# Minibinder edits against an Acinetobacter nuclease domain protein

The target is the Phage-Barnase-EndoU-ColicinE5/D-RelE like nuclease 2 domain-containing protein from Acinetobacter.

Target sequence: MIREEKDQESWKDIHLDDIKNTPLEQFHPFEESMILKAGDTEEEALEIVSKEFELVDGIYSRKILLNAIQSWAIVSIDNLKHVVEKRKDARERFSKLAHLTLLNPFEVWKIKYSDGGFRLAFIGIFSGSKNHILLILKIDANNNVLWNFMQCELKKLNKHRLGELLYKK

Starting binder sequence: SEEELKELKRQVKAIEDISEKVQNEYNEKMAKAGGDKEEKEKIEKEYMAKMKNLIKMEDAIIEEIKEVKAKQ

Co-folded model of the target and the binder:
Amino acid sequence: MIREEKDQESWKDIHLDDIKNTPLEQFHPFEESMILKAGDTEEEALEIVSKEFELVDGIYSRKILLNAIQSWAIVSIDNLKHVVEKRKDARERFSKLAHLTLLNPFEVWKIKYSDGGFRLAFIGIFSGSKNHILLILKIDANNNVLWNFMQCELKKLNKHRLGELLYKK
Amino acid sequence: SEEELKELKRQVKAIEDISEKVQNEYNEKMAKAGGDKEEKEKIEKEYMAKMKNLIKMEDAIIEEIKEVKAKQ
Repeated sequence: MIREEKDQESWKDIHLDDIKNTPLEQFHPFEESMILKAGDTEEEALEIVSKEFELVDGIYSRKILLNAIQSWAIVSIDNLKHVVEKRKDARERFSKLAHLTLLNPFEVWKIKYSDGGFRLAFIGIFSGSKNHILLILKIDANNNVLWNFMQCELKKLNKHRLGELLYKK
Repeated sequence: SEEELKELKRQVKAIEDISEKVQNEYNEKMAKAGGDKEEKEKIEKEYMAKMKNLIKMEDAIIEEIKEVKAKQ
């Protein structure tokens, strides 16, 4: 089981506030229309996510600039399959929130994992929503590859605020 | 038009090919730099500048594709 290494500096160790105490102006504005309809199949779900990341019309992969960390993410249809393969979560519904989180995160953490590798956790928080975003980039040969995203309750995001803090609003 | 769209897609492919060459050149230069910290910093800055420009060019073409598609 590949998981976050537990013995890393956390938001508490570097004296950040509990995420629930974040001023509202640091939240993304939220509208219920940002939540998309779930796909009926894995293929349909993949199409929903791919469309949001503009992988259409024969474009199967692209790079997205990440101003927060002065780098870029590689987003590809093949890797987006990791997002939608767990059908009961219907994560494609949150593709717009994930896209906003990638472009304008609340925080970015570089986290060591149990396999010795590193991943980047992009945290997105949304005003008036019960759904917030954890987005994971896998670091592969100097590339940041969009690997997964999921919705989270606000307070559950704290456990992913560990490792090296690369960016904070 | 279909001709306009075909040309734009060709341009995206060309940028992806150039990006691959830039990444390969970066890897080769970094390997040759060894422990020369100053040279590695120079190579890194050049790489980041080149890739940023290529990504911006690709983004502009993708936006143009969207505009052409919206007119169809």

All structures and outcomes here are computational, so each verdict rests on a prediction rather than a measurement.

## Round 1: I55M

The binder bearing I55M is predicted to stick to the target far less well than its parent, the starting design. Binder I55, in helix 2, rests against target strand residues K63, L65 and W72. With methionine there, no reliable bound arrangement emerges. Both side chains are hydrophobic, which suggests that the site depends on the compact, branched shape of isoleucine.

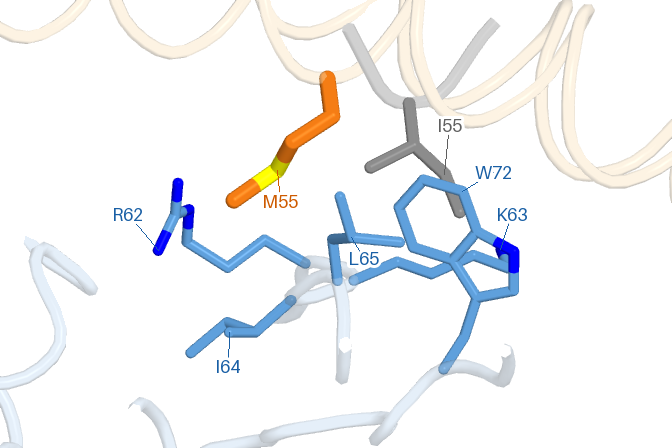
I55M beside target K63, L65 and W72, with the old side chain in gray, the new one in orange and target residues in blue. Only one of the repeated predictions is pictured each time, with dashes for its possible hydrogen bonds; the description keeps to bonds found in a majority of the models.

## Round 2: K66E

In the K66E variant, the predicted interaction is greatly weakened. Binder K66, late in helix 2, forms a salt bridge with target loop residue E54, and the variant cannot be placed with confidence. Reversing the charge probably turns attraction into repulsion, particularly as binder E63 already lies near the same target carboxylate.

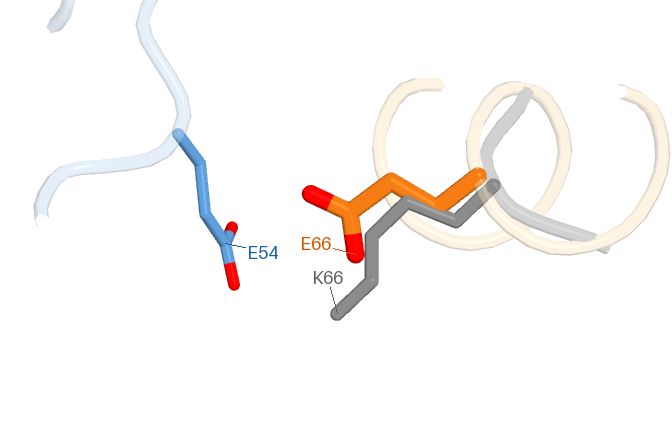
K66E near target E54, with the variant laid onto the parent's pose.

## Round 3: Y47R+E58R

Y47R+E58R is probably a much poorer binder, according to the prediction. In the parent's helix 2, Y47 lies against target W72, while E58 only grazes target S61 and R62. The variant has no dependable pose. It may suffer from losing an aromatic partner for the tryptophan or from bringing positive charge near target R62, but the paired edits cannot be separated.

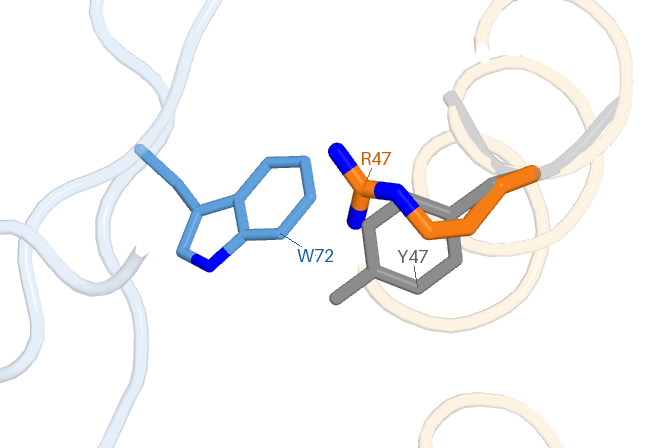
Y47R near target W72, with the variant laid onto the parent's pose.

## Round 4: K9R

The computed effect of K9R on binding is favorable. Binder K9, in helix 1, leans on target loop residue D57 and hydrogen-bonds to its backbone. Arginine instead forms a salt bridge with D57, plausibly because its broad guanidinium group pairs well with a carboxylate. Nearby, binder V12 and I65 take over from binder I62 in touching target I59. The K9R design becomes the parent.

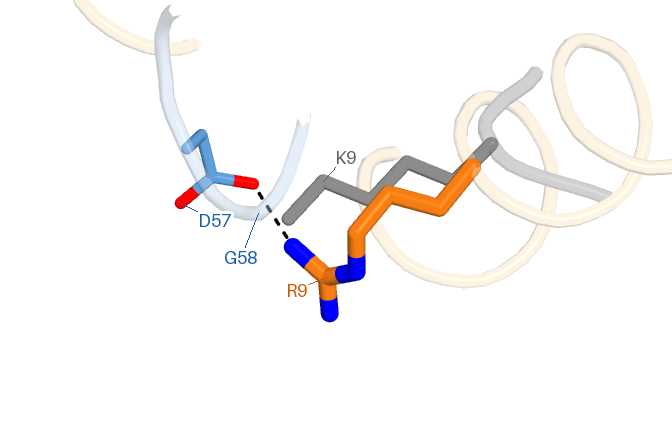
K9R beside target D57 and G58.

## Round 5: E16A+I62M

For E16A+I62M, the predicted affinity declines sharply. Alanine removes the salt bridge between binder E16, in helix 1, and target K63. In helix 2, binder I62 rests on target R62, whereas methionine reaches toward target E54 and I59. Binder E58 settles against target R62, but binder I65 and K69 lose their packing on target I59 and D57, respectively. Either the missing charge pair or the rearranged packing could be responsible.

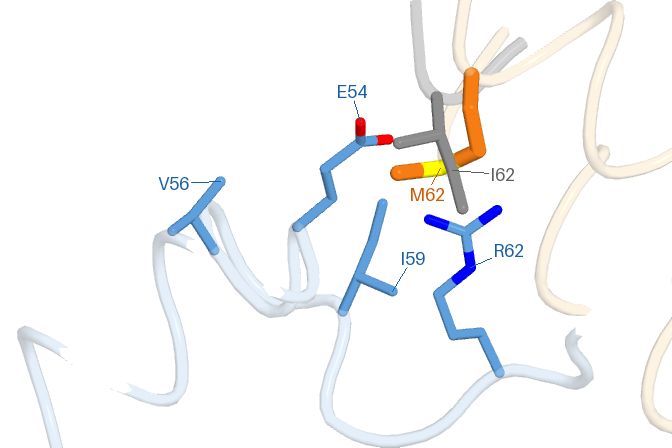
I62M among target E54, V56, I59 and R62.

## Round 6: Q23E

Q23E brings essentially no predicted change from the parent. Binder Q23, in helix 1, brushes target N143, and glutamate only skims target K63 and N143. The added charge finds no firm partner, consistent with a peripheral position. The edit is not kept in this round.

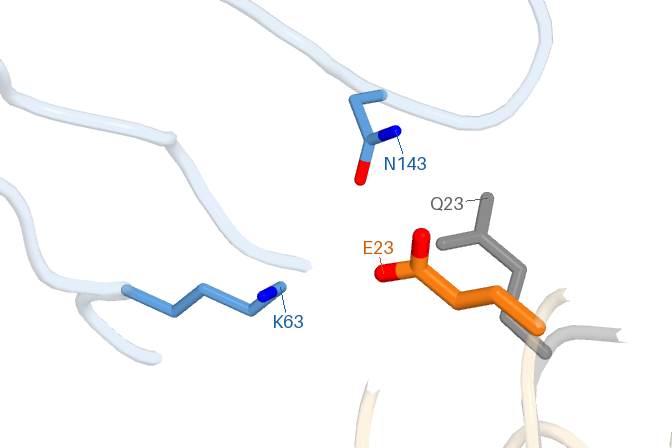
Q23E near target K63 and N143.

## Round 7: K56R

The binder bearing K56R is expected to hold the target about as well as the parent. Binder K56, in helix 2, lies against target L65, and arginine retains only a glancing contact. That packing appears to contribute little, and a leucine offers neither residue a charge partner. The parent stays the same.

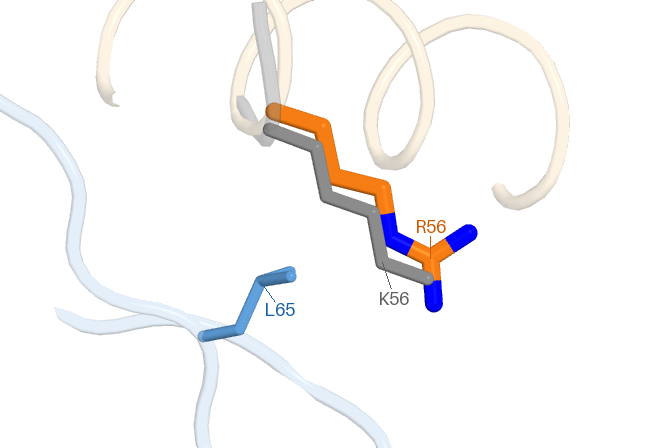
K56R near target L65.

## Round 8: R9N

With R9N, the modelled interaction is severely weakened. The parent's R9 pairs with target D57, while the asparagine variant yields no trustworthy complex. Asparagine is shorter than both lysine and arginine and lacks their charge, so this position seems to need a long, basic side chain facing the acidic loop.

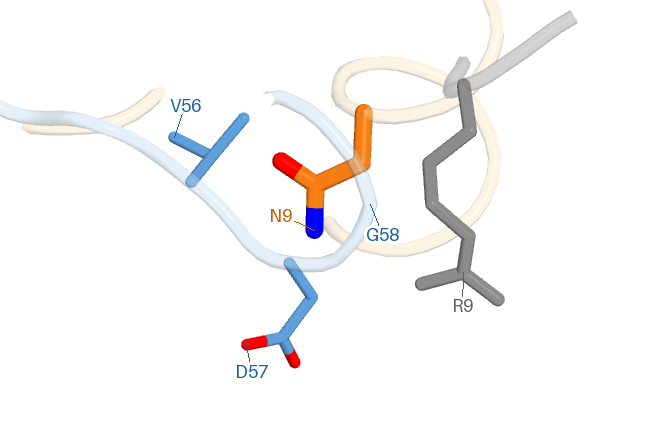
R9N near target V56, D57 and G58.

## Round 9: K52A

K52A is probably a neutral change for predicted binding. Binder K52, in helix 2, rests on target L65, which alanine scarcely reaches. As with binder K56, this lysine's contact seems dispensable, unlike the close fit inferred for binder I55 at the same leucine. The edit is not carried forward.

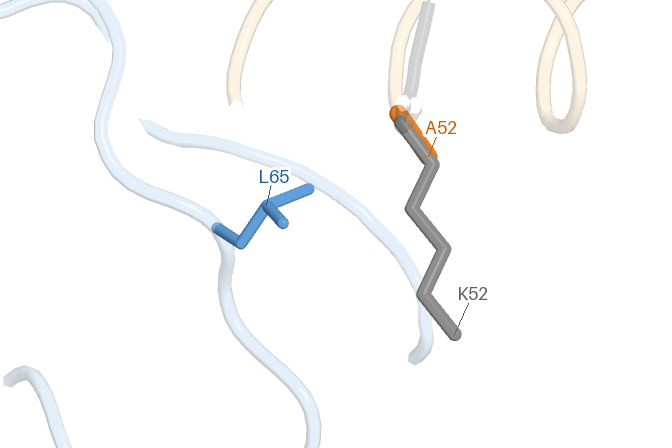
K52A near target L65.

## Round 10: Y47L+E58S

The computed verdict on Y47L+E58S is neutral. Leucine keeps binder position 47 against target W72, so an aromatic ring appears unnecessary there. Serine gives up the faint contacts of binder E58 with target S61 and R62. Elsewhere, binder M48 gains packing on target Q70 and S71, and binder I65 on target D57, while binder R9 loses its salt bridge to D57. These shifts may offset one another. The parent is retained.

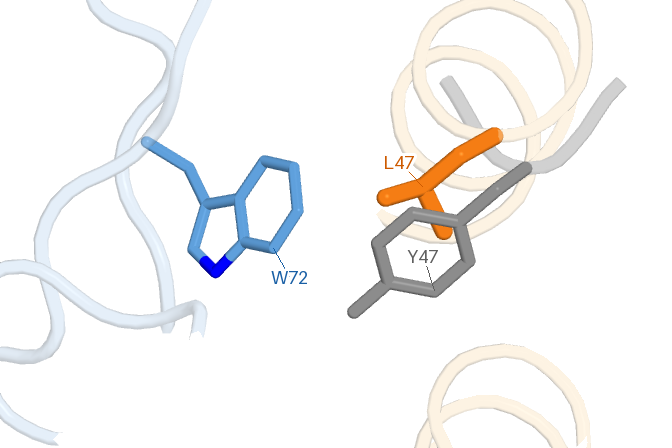
Y47L beside target W72.

## Round 11: Q23E+M48F

For Q23E+M48F, the predicted affinity improves. Binder M48, in helix 2, packs only on target W72, whereas phenylalanine spreads across target L65, Q70, S71 and W72. Binder E23 remains marginal, near target N142 and N143, and binder R9 gains contact with target G58. Because Q23E alone is neutral on the same parent, the gain probably comes from the ring covering more of the strand surface. Both edits enter the new parent.

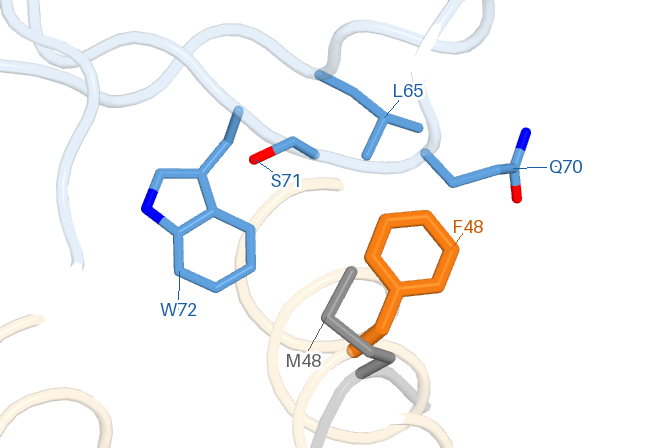
M48F beside target L65, Q70, S71 and W72.

## Round 12: Y26A+I65D

Y26A+I65D marks a large predicted regression from the parent. Binder Y26, in helix 1, lies against target N142, and binder I65, in helix 2, meets the hydrophobic target loop residues V56 and I59. No convincing pose remains after the edits. Alanine removes a broad ring, while aspartate brings charge to a nonpolar patch close to acidic target D57. Either could account for the loss.

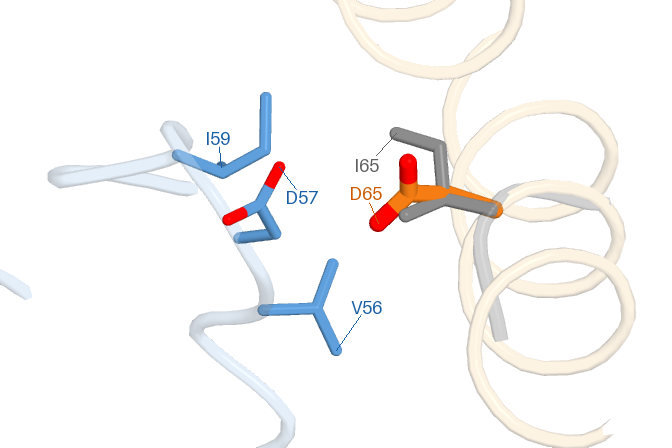
I65D near target V56, D57 and I59, with the variant laid onto the parent's pose.

## Round 13: E23N

The binder bearing E23N is predicted to stick about as well as the parent. Asparagine replaces the light contacts of binder E23 with a hydrogen bond to target N142. An exposed hydrogen bond competes with water, which may explain the lack of benefit. The parent keeps E23.

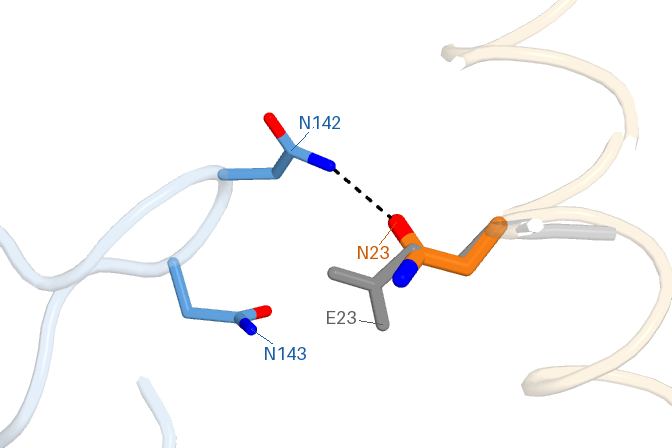
E23N beside target N142 and N143.

## Round 14: I55L

In the I55L variant, the computed interaction is much weaker. The parent's contacts from I55 to target K63, L65 and W72 give way to an uncertain pose. Leucine matches isoleucine in size but branches farther from the backbone. Together with I55M, this suggests that the site selects for shape as well as hydrophobicity.

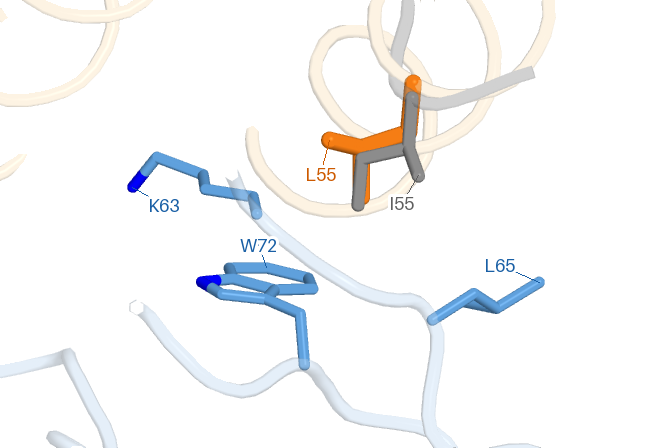
I55L near target K63, L65 and W72.

## Round 15: F48N

F48N is likely a far weaker binder, by prediction. Asparagine still touches target W72 but surrenders the phenylalanine's contacts with target L65, Q70 and S71. Binder K52 gains a hydrogen bond to target Q70, and binder R9 loses contact with target G58. A small polar group seems a poor cover for this patch, supporting the role inferred for the ring in round 11.

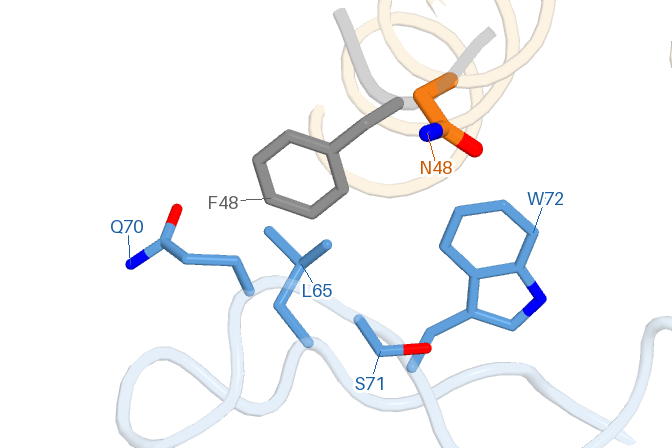
F48N near target L65, Q70, S71 and W72.

## Round 16: V12F

The modelled effect of V12F on binding is favorable. Binder V12, in helix 1, touches target I59, and phenylalanine extends that packing to target R62. The larger ring probably fills space between the loop and the strand, where it can lie along the arginine. Binder R9 and E58 also gain hydrogen bonds to the backbone of target D57 and K63, respectively. This variant becomes the parent.

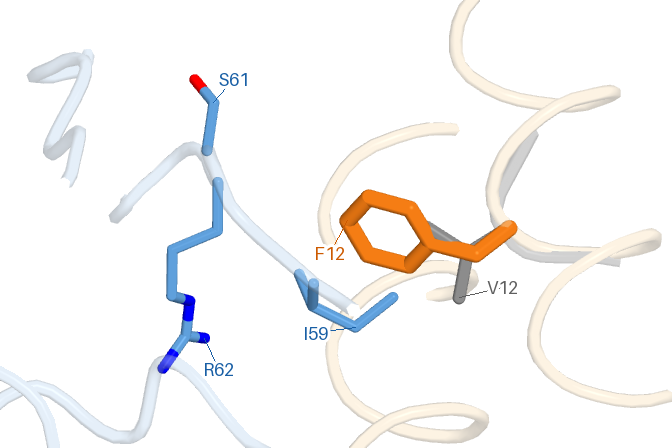
V12F beside target I59, S61 and R62.

## Round 17: I55L+K56M

For I55L+K56M, the predicted affinity declines. Binder L55 keeps the contacts with target K63 and L65 but trades target W72 for I64, and binder E58 loses its hydrogen bond to the backbone of target K63. Neither lysine nor methionine at binder position 56 makes a lasting contact. Given round 14, leucine is the likelier cause. The drop is smaller here, but both the parent and the accompanying edit differ, so the reason is unresolved. Neither edit is kept.

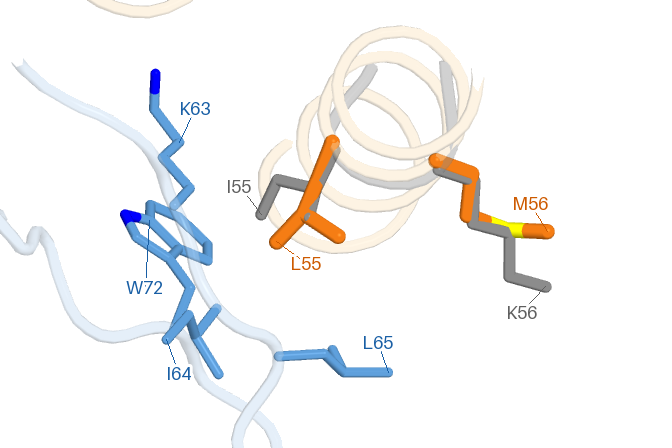
I55L+K56M near target K63, I64, L65 and W72.

## Final design and target preferences

The best design is the round 16 variant, K9R+V12F+Q23E+M48F, which is predicted to bind far better than the start and has a confidently modelled interface.

Final binder sequence: SEEELKELRRQFKAIEDISEKVENEYNEKMAKAGGDKEEKEKIEKEYFAKMKNLIKMEDAIIEEIKEVKAKQ

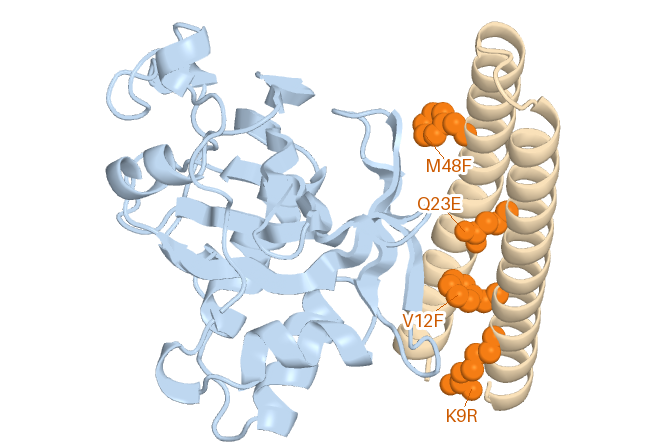
The final complex, with the target in pale blue, the binder in pale orange and side chains that differ from the start as orange spheres.

The predictions favor close hydrophobic packing on the target strands around K63, L65 and W72. Isoleucine is preferred at binder position 55 and phenylalanine at 48, with binder M51 alongside. Binder position 47 accepts tyrosine or, in the pair tested, leucine. At the target loop around V56 and I59, the favored arrangement is phenylalanine at binder position 12, with the isoleucines at 62 and 65 retained, although neither isoleucine is tested alone.

Complementary charges surround this packing. The predictions favor arginine at binder position 9 for target D57 and lysine at 66 for target E54. Binder E16, D59 and K69 pair with target K63, R62 and D57, respectively, but their individual contributions are not isolated, nor is that of binder Y26 against target N142. Binder positions 23, 52 and 56 tolerate the single edits tried without predicted gain.

The predictions argue against reshaping binder I55, placing short polar residues at binder positions 9 or 48, and reversing the charge at 66. They also disfavor Y47R+E58R, E16A+I62M and Y26A+I65D, though only as pairs.